Engineer: The target is a transcription factor zinc-finger domain-containing protein from Stenotrophomonas, and the binder is a nanobody.

Target sequence: MNAPSAFRVLRIRPLLRPNGTVERVEALHCACASCGSERRYSEPGGLRQVGPDIELICPDCGSTGMLSEARMFAAWVQQVRRDRVLVLAGLDPEALYGP

Starting nanobody: EVQLVESGGGLVQPGGSLRLSCAASGFTFDNNDDYWVRQAPGKGLEWVATIFDDGETKYYVDSVKGRFTISRDNAKKSLYLQMNSLRAEDTAVYYCARSEFDIDSSRPKLEVKEYRGQGTLVTVSS

Computed backbone of the complex, before any changes:
Amino acid sequence: MNAPSAFRVLRIRPLLRPNGTVERVEALHCACASCGSERRYSEPGGLRQVGPDIELICPDCGSTGMLSEARMFAAWVQQVRRDRVLVLAGLDPEALYGP
Amino acid sequence: EVQLVESGGGLVQPGGSLRLSCAASGFTFDNNDDYWVRQAPGKGLEWVATIFDDGETKYYVDSVKGRFTISRDNAKKSLYLQMNSLRAEDTAVYYCARSEFDIDSSRPKLEVKEYRGQGTLVTVSS
Repeated sequence: MNAPSAFRVLRIRPLLRPNGTVERVEALHCACASCGSERRYSEPGGLRQVGPDIELICPDCGSTGMLSEARMFAAWVQQVRRDRVLVLAGLDPEALYGP
Repeated sequence: EVQLVESGGGLVQPGGSLRLSCAASGFTFDNNDDYWVRQAPGKGLEWVATIFDDGETKYYVDSVKGRFTISRDNAKKSLYLQMNSLRAEDTAVYYCARSEFDIDSSRPKLEVKEYRGQGTLVTVSS
């Protein structure tokens, strides 16, 4: 579970099922762990799903990796924690980061 | 069943200092964020400061930056707010609060529980 991903999640916009689990990802902002190149992906057409996971290829250095469902969920939980601080401070995370 | 109990409030002159404490009891999750909010007479709640469970990630409202310090002691299950250079506008009932994040590892699912204490009064007056 804890091997480093070839990509780091900077921001994620999941679509949730009624029970709160992640159905799919609508948008993803990530960075290549090898070269640091940042990319933003959105539906439609930006993300290649392989089962519950997402396959990514860095356009700058060619690194390939899988972003697992578990890692996406963990990143989203940390994002929720930080976004709650922003809301408490009177800020709107959507206005700051966008889709 | 989580209970939060604030203490350390009182009357202090402008420019003075106070240290608020918040004792947590009941069960605790590993993933939680602690924070202070305050309510001045006749006003709504205002967020003051947040600290994450790592004890190092901290946020403050602009009006208290440089004067207030949030900290926590995980061994004592306690949250603190050190308040220096107090001003009349800091007069309020101060509440400690906690958001606990219960994560189901067998099926990715997030549940958040919110807790808040009964408050401790801080009066800053000549």

Where do they meet?

Analyst: Mainly along a helical stretch of the target, where Arg81, Arg82 and Arg84 lie among hydrophobic residues from Phe73 to Ala89, and at a loop spanning Asn19 to Val22. All structures and outcomes here come from computation rather than experiment. Numbering is sequential along each chain, not by an antibody scheme.

Engineer: How does the nanobody respond to p.Phe52Tyr/p.Phe101Met/p.Val112Tyr?

Analyst: The combination is predicted to be deleterious. Originally, Phe52 in CDR2 rests against target Arg81, Arg82 and Val85. In CDR3, Phe101 lies against target Arg81 and Arg84, and Val112 grazes the latter. The variant has no reliable placement, so the cause is unclear.

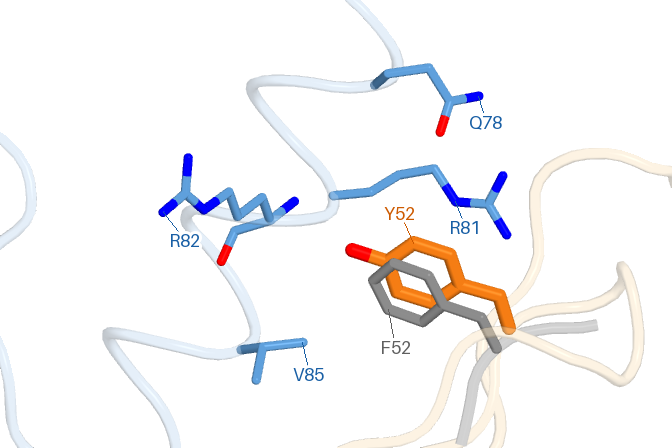
Close-up of p.Phe52Tyr, with the old side chain gray, the new one orange, and target Gln78, Arg81, Arg82 and Val85 blue. Only one of the repeated predictions is pictured each time, with dashes for its possible hydrogen bonds; the text counts only contacts that most of the models share.

Engineer: What about p.Asp33Tyr?

Analyst: It is predicted to be strongly deleterious. Asp33 in CDR1 forms a salt bridge with target Arg81, which uncharged tyrosine cannot replace. No trustworthy complex emerges, plausibly because of the lost charge or added bulk.

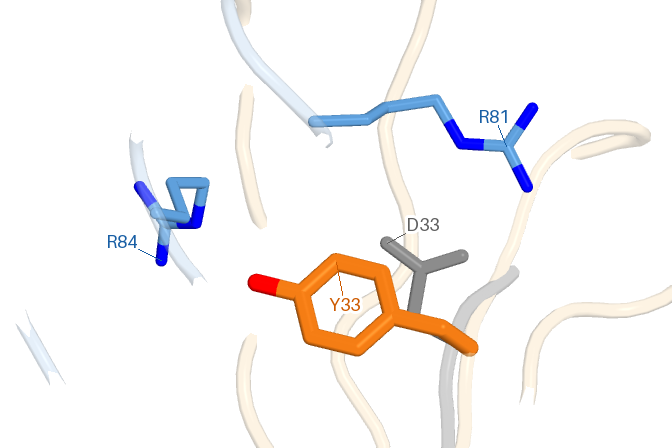
p.Asp33Tyr overlaid on the earlier pose, beside target Arg81 and Arg84.

Engineer: And p.Phe101Ser/p.Leu110Ile?

Analyst: This pair is predicted to be strongly deleterious. Serine removes the ring lying against the target's arginines, while isoleucine reshapes a CDR3 side chain nestled against target Phe73, Trp76, Val77 and Val80. The new contacts are uncertain, and this round cannot separate the mutations.

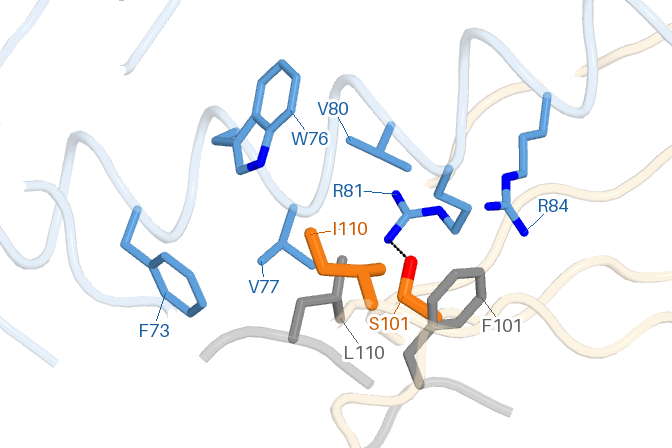
p.Phe101Ser/p.Leu110Ile with target Phe73, Trp76, Val77, Val80, Arg81 and Arg84.

Engineer: What does p.Tyr59Val/p.Arg107Thr/p.Pro108Ser do?

Analyst: Its effect is predicted to be strongly deleterious. Binder Tyr59, Arg107 and Pro108 originally touch target Val85, Thr21 and Phe73, respectively. Smaller side chains and a loop loosened by losing proline might undermine that fit, but the variant's structure is too uncertain to tell.

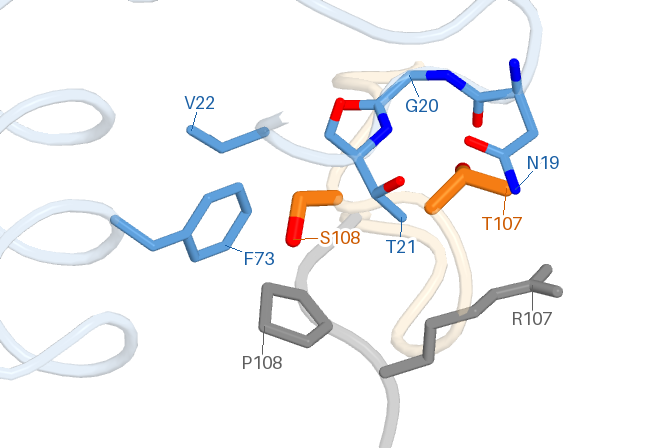
p.Arg107Thr/p.Pro108Ser overlaid on the earlier pose, near target Asn19 to Val22 and Phe73.

Engineer: How about p.Phe52Gln/p.Phe101Asp/p.Ile103Val?

Analyst: That set is predicted to be strongly deleterious, with no dependable pose. It removes aromatic rings around target Arg81 and shortens binder Ile103, which meets target Phe73 and Val77. An extra acid near the arginines apparently cannot make up for the lost packing.

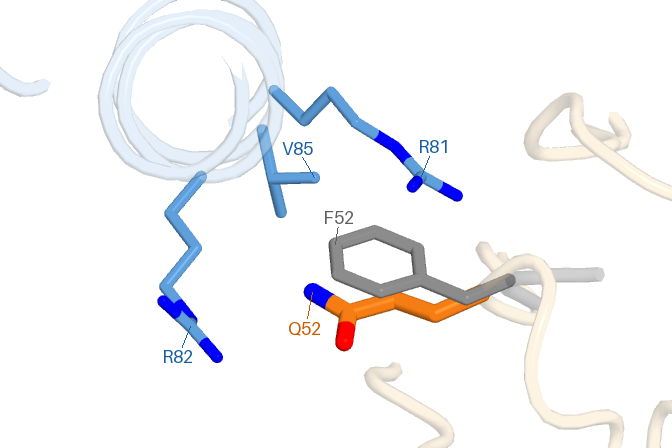
p.Phe52Gln overlaid on the earlier pose, beside target Arg81, Arg82 and Val85.

Engineer: And p.Asp33Asn/p.Tyr59Phe?

Analyst: Together they are predicted to be strongly deleterious. Asparagine keeps roughly aspartate's shape but loses the charge facing target Arg81; phenylalanine drops a hydroxyl from the ring beside target Val85. Either loss could explain why the binder no longer settles convincingly.

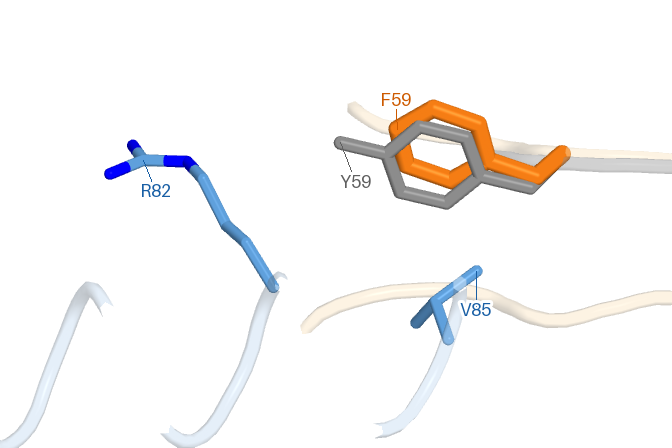
p.Tyr59Phe overlaid on the earlier pose, near target Arg82 and Val85.

Engineer: What happens with p.Thr50Trp?

Analyst: It is predicted to be strongly deleterious. The small Thr50 in CDR2 sits against target Val85, as does the binder's framework Trp47. Another bulky ring may not fit, though no reliable structure confirms this.

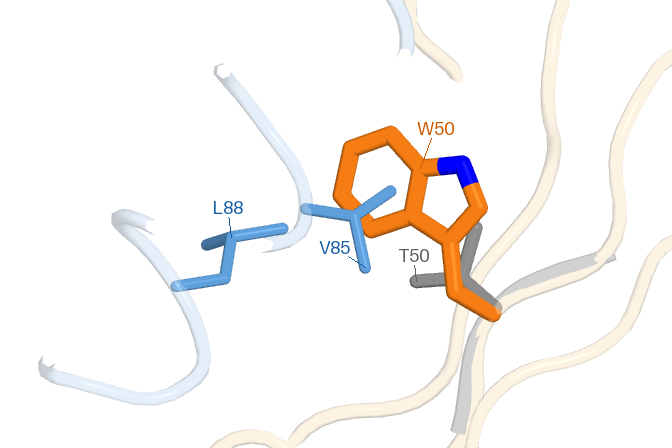
p.Thr50Trp overlaid on the earlier pose, beside target Val85 and Leu88.

Engineer: And p.Leu110Ile alone?

Analyst: This mutation is predicted to be beneficial, and the variant replaces the starting nanobody as the working design. Isoleucine keeps leucine's hydrophobic partners. Nearby, binder Ser105 gains contact with target Phe73, and binder Pro108 meets target Val22, with a hydrogen bond between their backbones. CDR3 may therefore sit better. This also points to p.Phe101Ser as the likelier problem in the earlier pair.

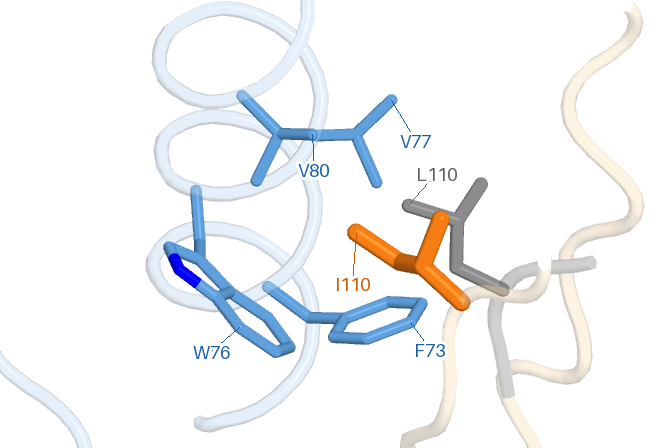
p.Leu110Ile against target Phe73, Trp76, Val77 and Val80.

Engineer: From there, what does p.Ile103Tyr do?

Analyst: It is predicted to be neutral and is not kept. Tyrosine covers target Phe73 and Val77 as isoleucine does, suggesting room for a larger side chain. Binder Asn32 regains the starting design's backbone hydrogen bond to target Arg81, without a net advantage.

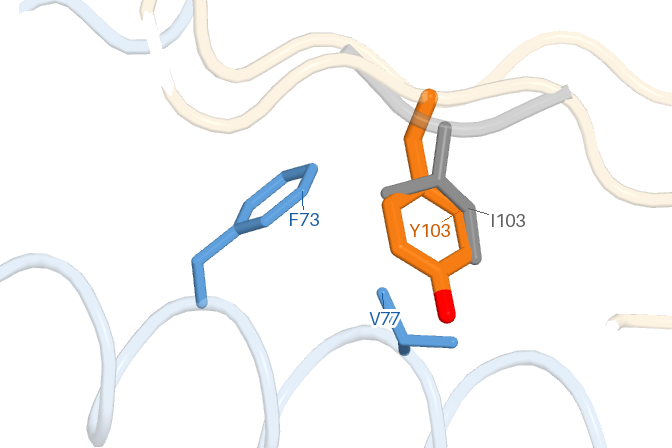
p.Ile103Tyr against target Phe73 and Val77.

Engineer: What about p.Asp53Asn/p.Ile103Thr/p.Arg107Gly?

Analyst: The trio is predicted to be deleterious. Binder Asp53's salt bridge with target Arg81 becomes a hydrogen bond. Thr103 still touches target Phe73 and Val77, while Gly107 trades packing against target Thr21 for a backbone bond with target Pro18. The recently gained contacts of binder Ser105 and Pro108 disappear. Weaker charge pairing and a shifted loop could both contribute.

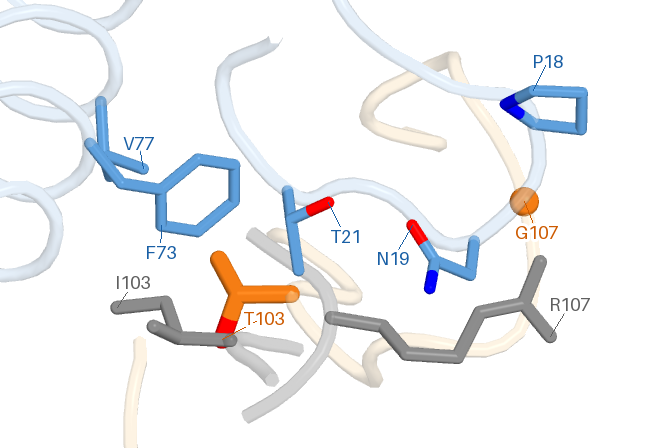
p.Ile103Thr/p.Arg107Gly with target Pro18, Asn19, Thr21, Phe73 and Val77.

Engineer: And p.Asp33Glu/p.Phe101Tyr?

Analyst: This pair is predicted to be beneficial and joins the working design. Glu33 preserves the salt bridge to target Arg81. Tyr101 loses contact with target Val80 but stays against Arg81 and Arg84, adding a hydrogen bond to the latter. Binder Asn32 recovers its backbone bond, and Val112 settles against target Arg84. Meanwhile, binder Thr50, Phe52 and Ile110 lose packing with target Val85, Arg82 and Phe73, respectively. Better engagement of Arg81 and Arg84 may outweigh those losses, though neither mutation is isolated.

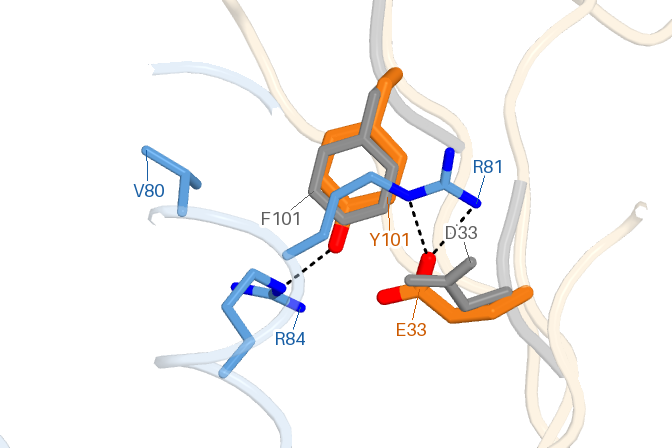
p.Asp33Glu/p.Phe101Tyr with target Val80, Arg81 and Arg84.

Engineer: What does the reversal p.Ile110Leu do now?

Analyst: Here it is predicted to be neutral, so isoleucine stays. Leucine reaches target Phe73 and Trp76 as well as Val77 and Val80, and binder Pro108 picks up target Glu69. However, binder Ser105 and Val112 lose their packing against target Phe73 and Arg84, perhaps cancelling the gain.

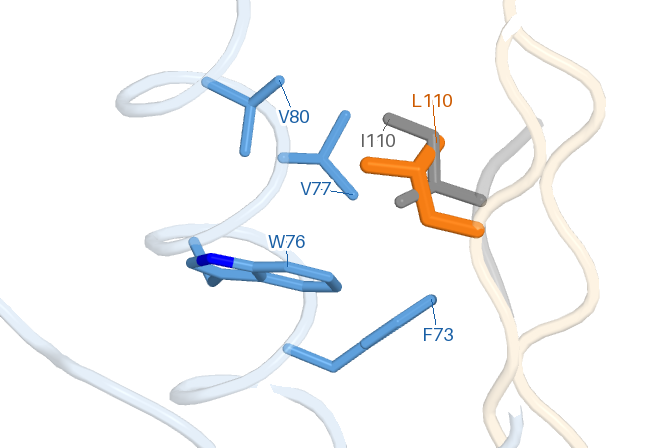
p.Ile110Leu against target Phe73, Trp76, Val77 and Val80.

Engineer: And p.Asn32Trp/p.Ile110Leu/p.Glu114Asp?

Analyst: The set is predicted to be strongly beneficial, and all three enter the working design. Trp32 keeps the backbone hydrogen bond to target Arg81, and the shorter Asp114 retains a salt bridge to target Arg84. Leu110 and Pro108 make the same gains as in the previous round, now without the losses. Since leucine alone is neutral, the other mutations or the combination presumably matter, but the contacts do not fully explain so large an effect.

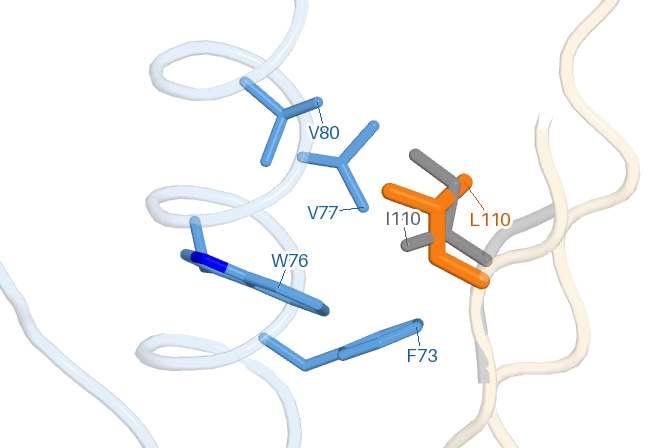
p.Ile110Leu beside target Phe73, Trp76, Val77 and Val80.

Engineer: How does p.Leu110Phe/p.Val112Ile fare?

Analyst: It is predicted to be strongly deleterious. Phe110 touches the same hydrophobic patch, Ile112 still meets target Arg84, and binder Thr50 even regains target Val85. These contacts do not explain the decline; the larger side chains may strain the fit.

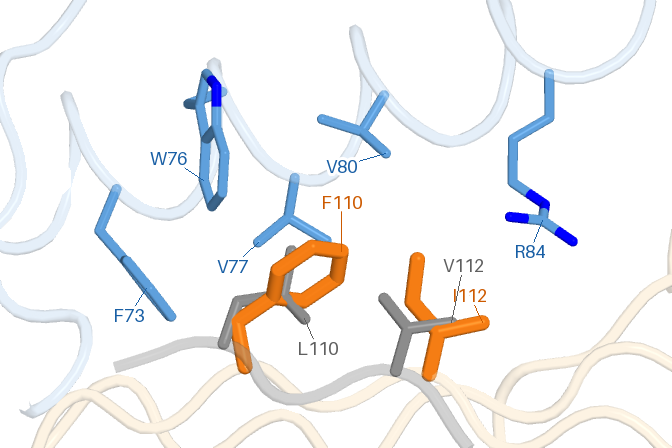
p.Leu110Phe/p.Val112Ile with target Phe73, Trp76, Val77, Val80 and Arg84.

Engineer: What about p.Thr50Trp/p.Lys109Gln?

Analyst: This is predicted to be strongly deleterious, leaving the binder's placement unresolved. In the working design, Thr50 only brushes target Val85 and Leu88, while Lys109 lies along target Gly20 and Thr21 and hydrogen-bonds to the backbone of Asn19. Tryptophan is suspect given its earlier result alone, so glutamine's effect remains unknown.

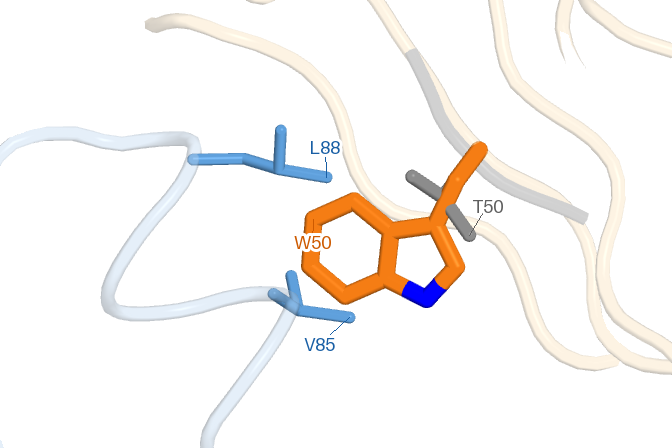
p.Thr50Trp overlaid on the earlier pose, near target Val85 and Leu88.

Engineer: And p.Glu33Tyr/p.Tyr35Trp/p.Asp104Glu?

Analyst: These mutations are predicted to be strongly deleterious together. They remove an acid paired with target Arg81, enlarge the ring against target Leu88, and lengthen a side chain skimming target Phe73. No credible pose results. The lost salt bridge is a plausible cause, echoing p.Asp33Tyr.

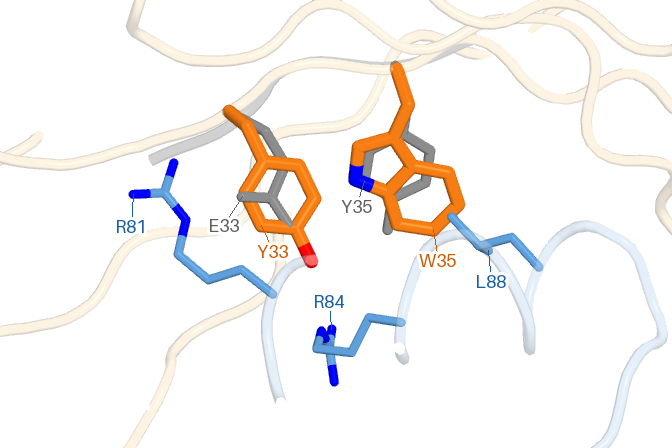
p.Glu33Tyr/p.Tyr35Trp overlaid on the earlier pose, beside target Arg81, Arg84 and Leu88.

Engineer: What does p.Glu33Trp do?

Analyst: It is predicted to be strongly deleterious. A large uncharged ring replaces the salt bridge partner of target Arg81, and the complex becomes uncertain. Every variant lacking an acid at binder position 33 fares badly, suggesting that the charge matters.

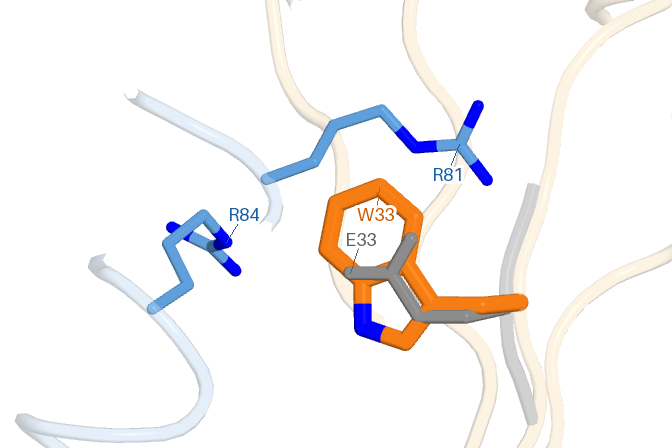
p.Glu33Trp overlaid on the earlier pose, near target Arg81 and Arg84.

Engineer: Which design comes out best overall?

Analyst: The one carrying p.Asn32Trp/p.Asp33Glu/p.Phe101Tyr/p.Glu114Asp, with position 110 back to leucine. It is predicted to be far better than the start, and its interface is modelled with confidence.

Final sequence: EVQLVESGGGLVQPGGSLRLSCAASGFTFDNWEDYWVRQAPGKGLEWVATIFDDGETKYYVDSVKGRFTISRDNAKKSLYLQMNSLRAEDTAVYYCARSEYDIDSSRPKLEVKDYRGQGTLVTVSS

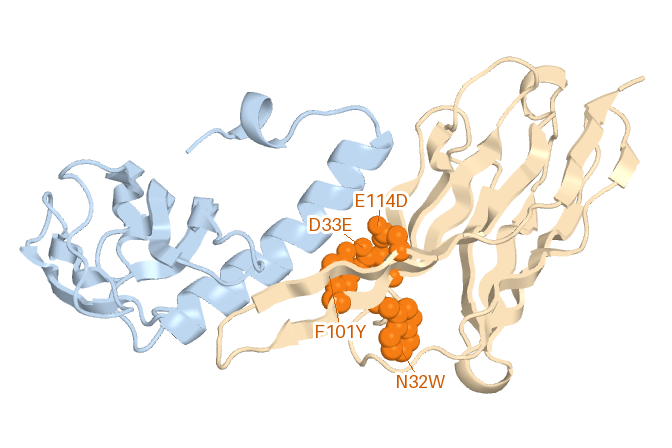
The final complex, with the target pale blue, the binder pale orange, and side chains differing from the start as orange spheres.

Engineer: So what does this target want from a binder?

Analyst: The predictions favor acids and aromatic rings around its arginines. Binder Glu33 and Asp53 pair with target Arg81, and binder Asp114 with target Arg84. The binder's Phe52 and Tyr101 supply flat packing surfaces, with the tyrosine also offering a hydrogen bond.

For the target's hydrophobic patch from Phe73 to Val80, they favor leucine or isoleucine at binder position 110, depending on the surrounding sequence, and accept isoleucine or tyrosine at 103. Binder Tyr35, Trp47 and Tyr59 cover the area around target Val85 and Leu88, while binder Arg107 to Lys109 follow the target's loop, although their individual importance is untested.

They argue against losing the acid at binder position 33 or placing tryptophan at 50 and, less certainly because those mutations come in groups, against removing the ring at 101 or enlarging 110 and 112 together.